The target is a YjbQ family protein with the sequence: MEQELDIRDITAEFAAAIKDSGLKDGIATVFVPGATGAVTCLEYEPGVIADFQAAVERIAPRDMHYQHNINLSDGNGHGHVRAGLLGPSLSVPFAGGEPLLGVWQQVVLVNFDNRSRSRRVVIQAVGA

The starting minibinder has the sequence: RIVIVIIEYDDDDRDANGDDGFKVTFLYDDDGDDDEDEEERAERFRRRARRLERRIRELKRRRRERERERER

Co-folded model of the target and the binder:
């Protein structure tokens, strides 16, 4: 049983964590611990999400040869490649206790593994 | 000053409004209380996490209401 890409809008969590910190100005990092998880910014809109998924499939298709799948038995070589290409972290400056995101810019968490799983997101804020 | 928060999502856990289940854990805050022992700090972090979870749930509820309006 196979799932489409799991893409979550985590902007609310990110902004709330910064506000809760009491820090006013600084830099906040989002990091996904895990070899098949990634973060980026997208507009969280169904058309953008569909276009993003299509692009990911063109770049690193699920049904392609991956040496990882030969060396290991978990069949998720596409997930490792996709996660590495997108990246596990991003940094967002904040001021006045608010992240400086654009109005159509959301922070998204992506699971590229071929299975559902729990995912952790680490949010670290540094500032004053 | 450094604050570190972990948010963990479970794909199989959704609330009654269809929002994803999640748990907040504070890992670190160097706000410095030399007199606070480890158990006191852990309890303070747990209370703060529950408070943050409630705030996040409210923000997600407002997002869901806006999404329903857009589907019209």
């Amino acid at each position: 049983m196979e799932q489409e890409l799991d893409i979550r809008d985590i902007t609310a969590e990110f902004a709330a964590a910064i506000k809760d910190s009491g820090l006013k100005d600084g830099i906040a990092t989002v990091f996904v611990p895990g070899a098949t998880g990634a973060v980026t910014c997208l507009e969280y809109e169904p058309g953008v999400i569909a276009d993003f998924q299509a692009a990911v499939e063109r770049i690193a298709p699920r049904d392609m040869h991956y040496q990882h799948n030969i060396n290991l038995s978990d069949g998720n070589g596409h997930g490792h490649v996709r996660a590495g290409l997108l990246g596990p972290s991003l940094s967002v400056p904040f001021a006045g206790g608010e992240p400086l995101l654009g109005v159509w810019q959301q922070v998204v968490l992506v699971n590229f593994d071929n299975r559902s799983r729990s995912r952790r997101v680490v949010i670290q804020a540094v500032g004053a | 000053r450094i604050v570190i928060v972990i948010i963990e999502y479970d794909d199989d856990d959704r609330d009654a409004n269809g929002d994803d289940g999640f748990k907040v854990t504070f890992l670190y805050d160097d706000d410095g209380d030399d007199d606070e022992d480890e158990e006191e700090r852990a309890e303070r972090f747990r209370r703060r996490a529950r408070r943050l979870e409630r705030r996040i749930r409210e923000l997600k509820r407002r997002r869901r209401e806006r999404e329903r309006e857009r589907e019209r």

All structures and outcomes here are computed predictions, not measurements, and real binding may differ.

Against the target, the D20P mutant is predicted to perform about as well as the starting design, which remains the current lead. Binder D20 sits in a loop, where it rests against target R8 and forms a salt bridge with it. Proline still touches R8 but carries no charge, which suggests that this ion pair adds little, as is common for salt bridges exposed to water.

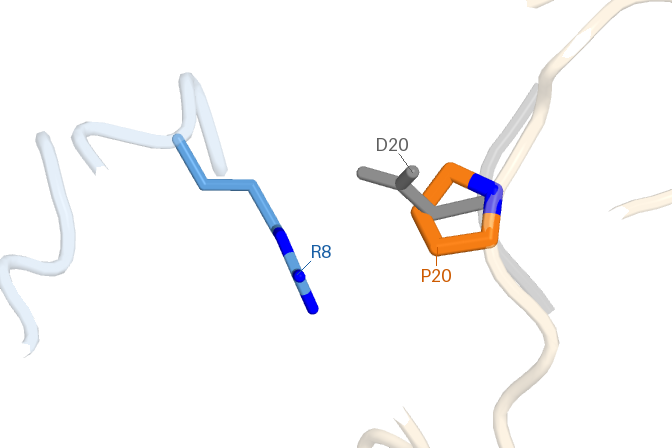
D20P beside target R8, with the old side chain in gray, the new one in orange and the target in blue. In every panel, a dashed line is a polar contact in that particular model; the text goes by what most predictions agree on, which may be fewer bonds.

Y9L destabilizes the modelled complex and is dropped. Binder Y9, on the first strand, nestles among target R8, I10, E13, L109 and V121 and hydrogen bonds to E13. Leucine keeps the backbone pairing with target R119 but loses these side-chain contacts. Hydrophobicity alone seems insufficient here, since leucine has neither the reach of the flat ring nor its hydroxyl.

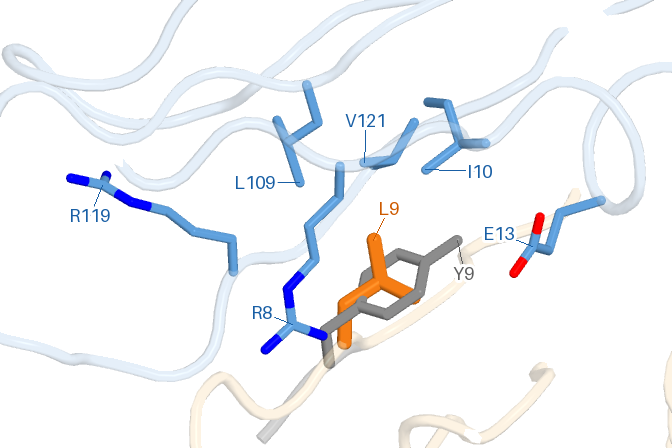
Y9L among target R8, I10, E13, L109, R119 and V121.

After I2V/V3K/Y9R/R55G, predicted affinity is far lower, and the current lead stands. In the lead, binder I2 lies on target Q124 and V126, V3 on target S21, and Y9 in its site by target I10, while helix residue R55 only grazes target A16. The mutant cannot be placed reliably, so its contacts are unknown. Losing Y9 probably contributes, given Y9L, but the mutations cannot be separated.

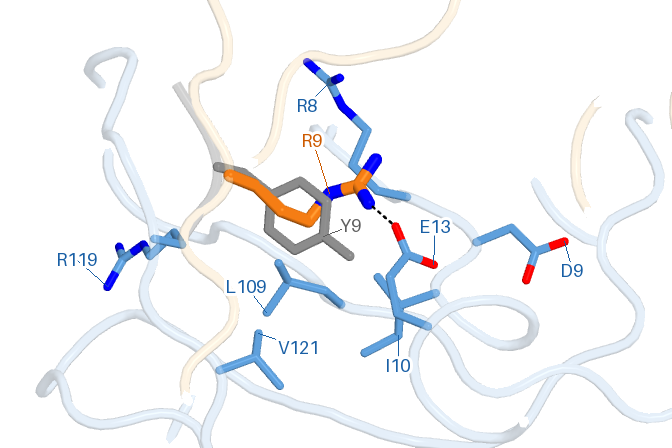
Y9R with target R8, D9, I10, E13, L109, R119 and V121.

With R1G, predicted binding improves, and this mutant becomes the current lead. At the start of the binder's first strand, arginine leans on target L23 and hydrogen bonds to the backbone of target S21. Glycine gives these up but keeps the backbone bond to target G127, and binder V5 now packs against target I123. Removing a long side chain may let the strand settle better, though the contacts do not establish this.

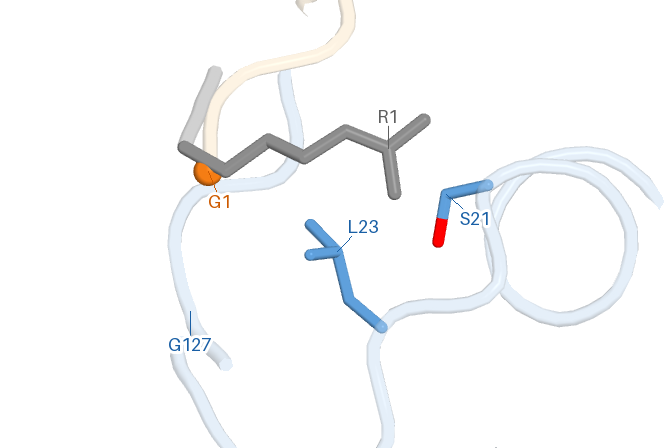
R1G near target S21, L23 and G127.

The G1S/V5I/R48L/R55W mutant is predicted to perform far worse than the current lead and is discarded. Binder S1 and I5 keep their backbone pairing, and I5 reaches target A17, which binder L52 no longer touches. On the binder helix, W55 meets target K19, but L48 cannot reproduce arginine's salt bridge and hydrogen bond to target D20. The new packing apparently fails to offset the losses, and no single mutation can be blamed.

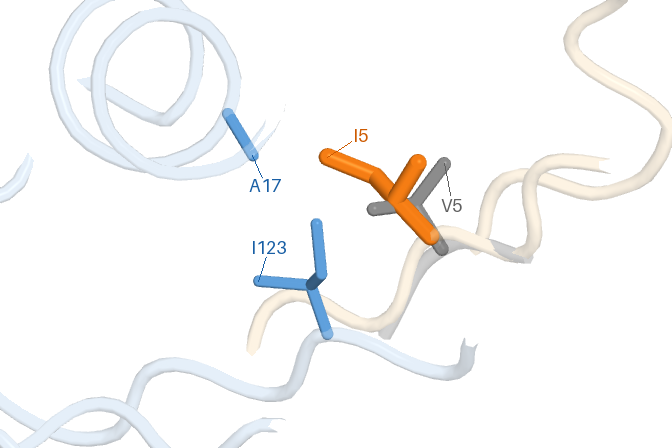
V5I beside target A17 and I123.

V3Y/E8Y/D20F/R48H strongly destabilizes the predicted complex, so the lead is kept. Binder Y3 spreads across target A17, D20 and S21, while neighbouring binder I2 loses its hold on target Q124 and V126. Binder Y8 lacks glutamate's hydrogen bond to target S118, and binder F20 and H48 still touch target R8 and D20, respectively, but without salt bridges. A bulky ring at position 3 may displace the start of the strand, although the lost charges could matter too.

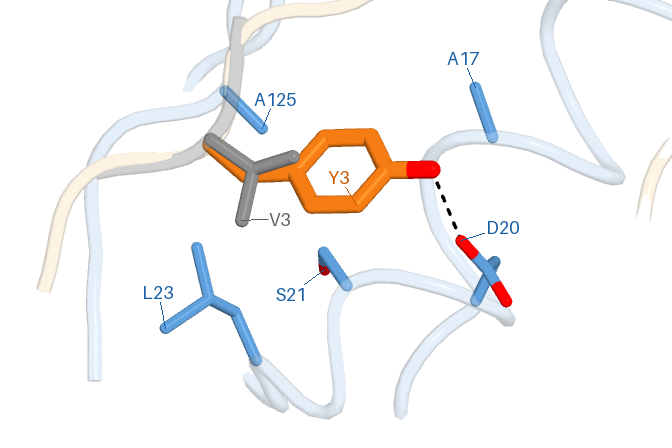
V3Y with target A17, D20, S21, L23 and A125.

After I2E/I4D/I6V/E8D, computed affinity is much lower, and the mutant is set aside. All these mutations lie on the binder's first strand. E2 loses isoleucine's packing on target Q124 and V126, D4 hydrogen bonds to target Q124 and touches V122, V6 stays on target R120, and D8 gains a salt bridge to that arginine. Binder G1 and V3 also lose their backbone bonds to target G127 and A125. The strand appears to peel away at its start, plausibly because the acids are less hydrophobic and favor strand structure less than isoleucine does.

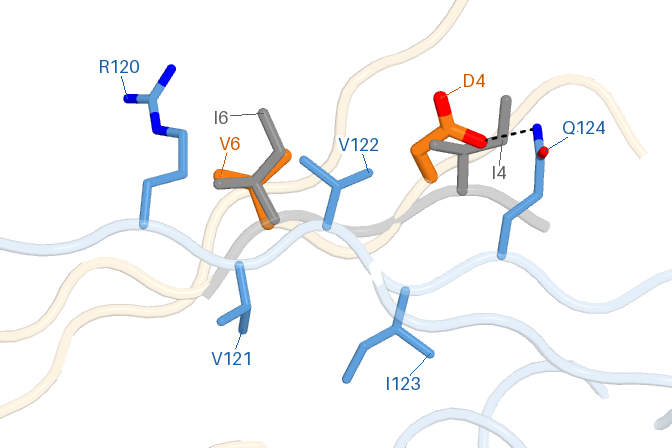
I4D/I6V along target R120, V121, V122, I123 and Q124.

With V3S/Y9K/R63N/R70D, predicted binding deteriorates, and the current lead stays. Binder S3 keeps valine's contacts. K9 forms a salt bridge with target E13 but gives up the ring's packing on target R8, I10 and L109. On the binder helix, N63 loses the salt bridge to target D9, and D70 loses a marginal contact with target W104. The result fits the idea that an ion pair cannot replace Y9, without isolating that effect.

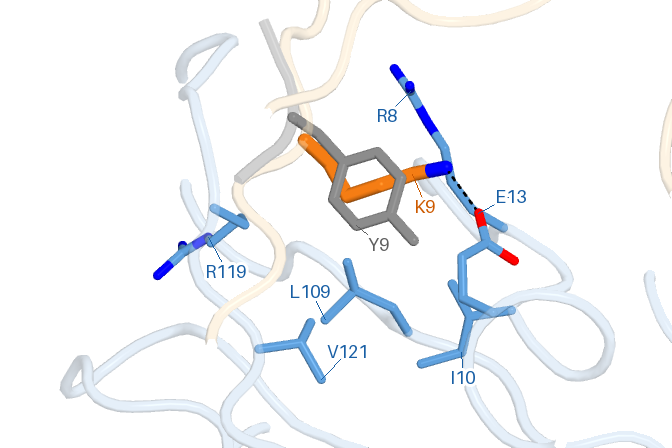
Y9K with target R8, I10, E13, L109, R119 and V121.

Against the target, the E8Q/Y9W/L52K/R70M mutant is expected to do far worse than the current lead and is not kept. No dependable bound arrangement emerges, so only the old contacts offer clues. Tryptophan may fit the Y9 site poorly and lacks the hydroxyl for target E13, while L52K puts a charge where the binder helix covers target A16 and A17. Either could be costly, and the changes at binder E8, beside target R120, and at peripheral R70 cannot be excluded.

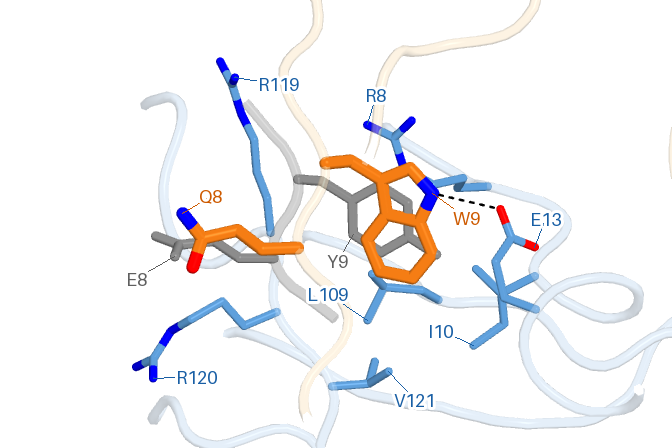
E8Q/Y9W with target R8, I10, E13, L109 and R119 to V121.

D20P, now made in the lead carrying R1G, leaves the modelled complex about as stable as before and is not adopted. The binder loop again keeps its contact with target R8 while losing the salt bridge. The same result in both backgrounds strengthens the inference that this charge is dispensable.

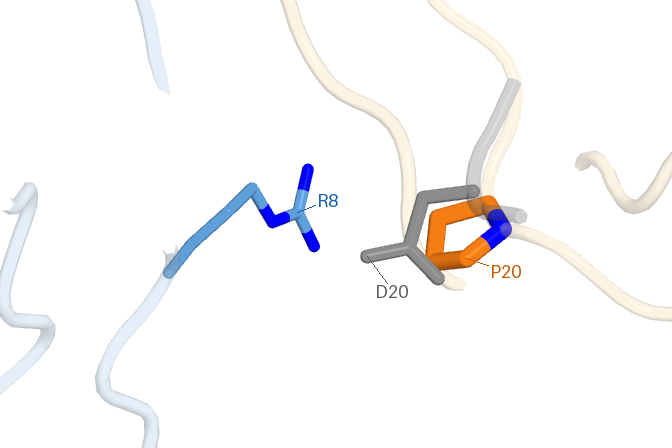
D20P next to target R8.

After I6A/E8D/D12N/D34P, predicted affinity is higher, and the whole set passes into the current lead. Binder A6 still touches target R120 despite its small size. D8 trades glutamate's hydrogen bond to target S118 for a salt bridge with R120. Binder loop positions 12 and 34 make no lasting target contact before or after, and binder V5 loses its packing on target I123. The new ion pair is a plausible cause, but it is not isolated, and E8D also appears in the much poorer I2E/I4D/I6V/E8D mutant.

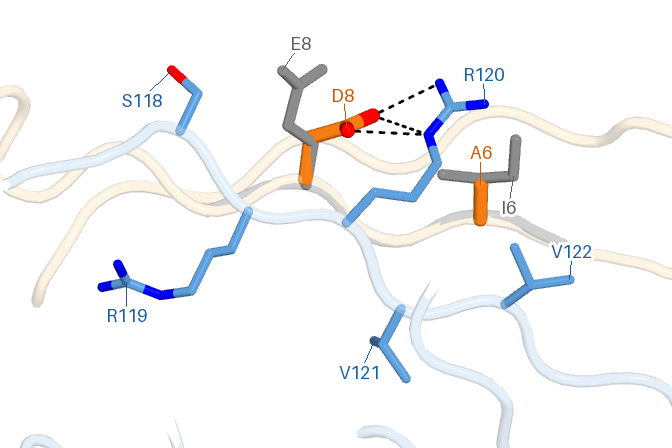
I6A/E8D beside target S118, R119, R120, V121 and V122.

With I2S/L27D/R48H/R63N, predicted binding deteriorates sharply, and the lead is unchanged. The mutant has no trustworthy placement on the target. It removes the isoleucine that covers target Q124 and V126, along with the arginines that pair with target D20 and D9. Binder L27, on the second strand, only brushes target V122, so an aspartate there might instead disturb the binder's own fold. These possibilities cannot be told apart.

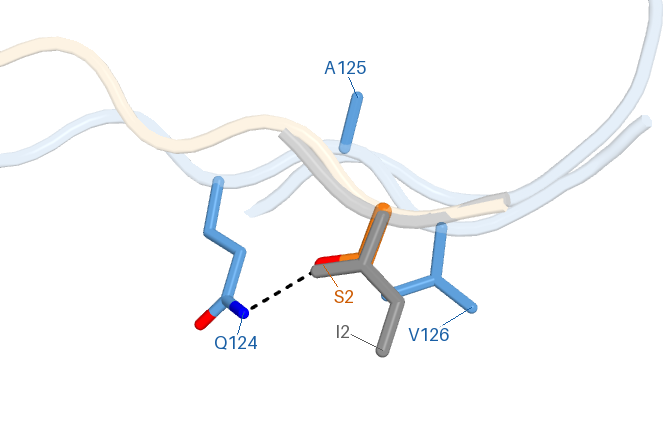
I2S near target Q124, A125 and V126.

The I7E/D8W/D11T/R48N mutant is predicted to perform far worse than the current lead and is rejected. Its bound position is also uncertain. In the lead, binder I7 lies against target E13, so a glutamate there could bring like charges together. The other mutations remove side chains that form salt bridges: binder D8 with target R120, binder D11 with target R8 and R119, and binder R48 with target D20. Poorer charge matching is a reasonable but unproven explanation.

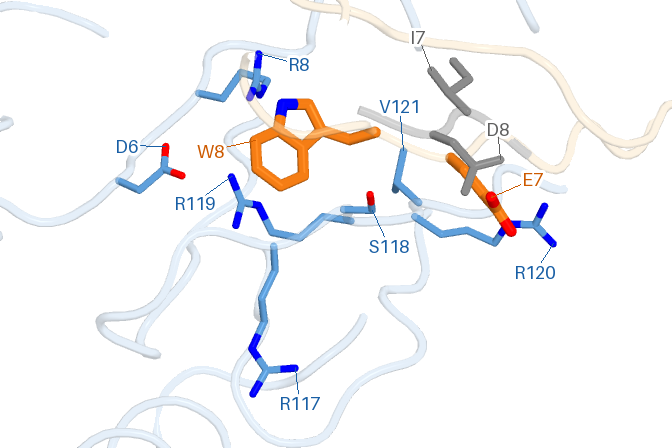
I7E/D8W laid onto the earlier design's pose, with target D6, R8 and R117 to V121.

I4T leaves the predicted stability of the complex essentially unchanged, so the lead keeps I4. Threonine preserves the packing on target Q124 and adds a hydrogen bond to it. Like isoleucine, it branches at the beta carbon and suits a strand. The extra bond may bring no net gain because both partners must first give up bonds to water.

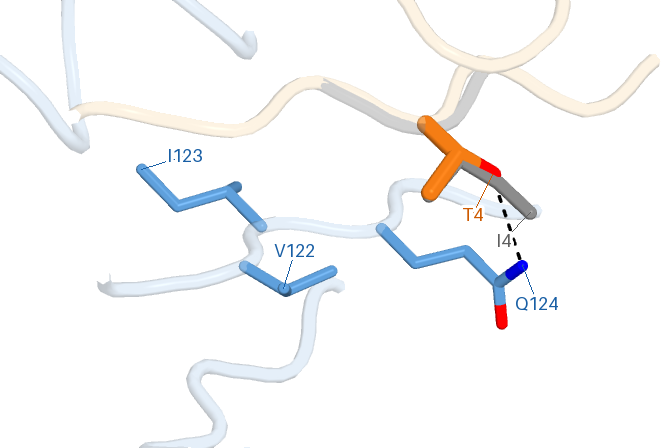
I4T beside target V122, I123 and Q124.

After D11Y/D20P/R48I/L59S, computed affinity is about the same, and the current lead is retained. Binder Y11 exchanges aspartate's salt bridges, and its unfavorable closeness to target D6, for packing on target D6 and R117 to R119 and a backbone bond to R117. Binder P20 still touches target R8, while binder R14 and D19 gain salt bridges to target D6 and R8, respectively. On the helix, I48 and S59 scarcely reach target D20 and A12. Gains in the loop may balance losses along the helix.

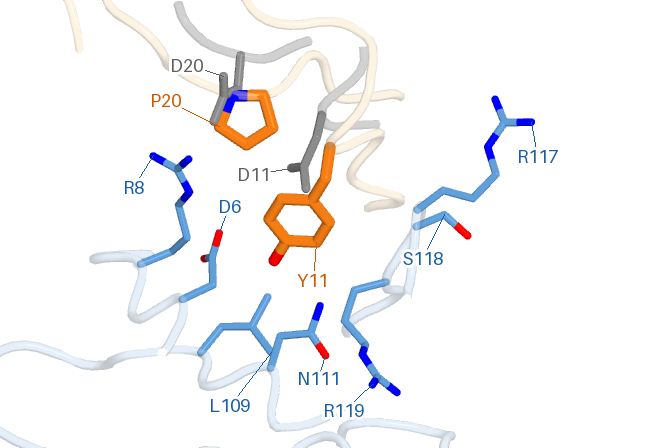
D11Y/D20P with target D6, R8, L109, N111 and R117 to R119.

With Y9N, predicted binding deteriorates relative to the current lead, which keeps its tyrosine. Binder N9 holds the backbone pairing with target R119 and adds a backbone hydrogen bond to target S118, but loses the packing on target R8, I10, E13 and L109 and the hydrogen bond to E13. As with Y9L, a single mutation points to the tyrosine side chain itself as important.

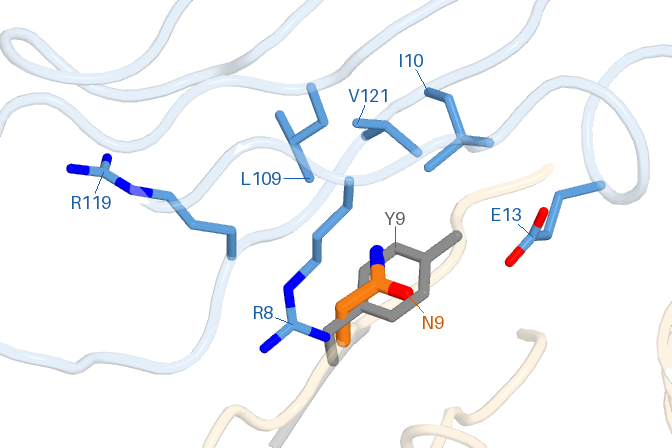
Y9N among target R8, I10, E13, L109, R119 and V121.

The best design overall carries R1G/I6A/E8D/D12N/D34P, has a confidently modelled interface and is predicted to bind better than the starting design. Its sequence is: GIVIVAIDYDDNDRDANGDDGFKVTFLYDDDGDPDEDEEERAERFRRRARRLERRIRELKRRRRERERERER

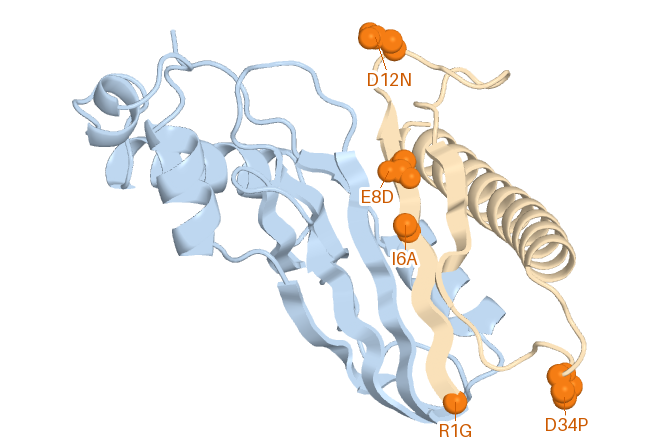
The final complex, with the target in pale blue, the binder in pale orange and the side chains that differ from the start as orange spheres.

The predictions favor a binder that extends the target's sheet, with binder positions 1, 3, 5, 7 and 9 pairing through their backbones with target G127, A125, I123, V121 and R119. The clearest side-chain preference is tyrosine at position 9, which combines broad packing with a hydrogen bond to target E13. Every mutant that replaces it fares worse. Glycine is preferred to arginine at position 1, and position 4 accepts isoleucine or threonine. Combined mutants suggest, less firmly, keeping branched hydrophobic residues at 2, 3, 5 and 7, and placing alanine at 6 and aspartate at 8 against target R120.

In the favored design, the binder helix lays L52, I56 and L59 on target A12, E13, A16 and A17, while binder R48, K60 and R63 pair with target D20, E13 and D9. R48 and L59 can be replaced without net predicted loss when the loop changes too, and that loop is comparatively forgiving, notably at binder position 20. The predictions argue against replacing Y9 and, more tentatively, against acids at binder positions 2, 4 and 7, bulk at position 3, charge at position 52, and removing several salt bridges without supplying other contacts.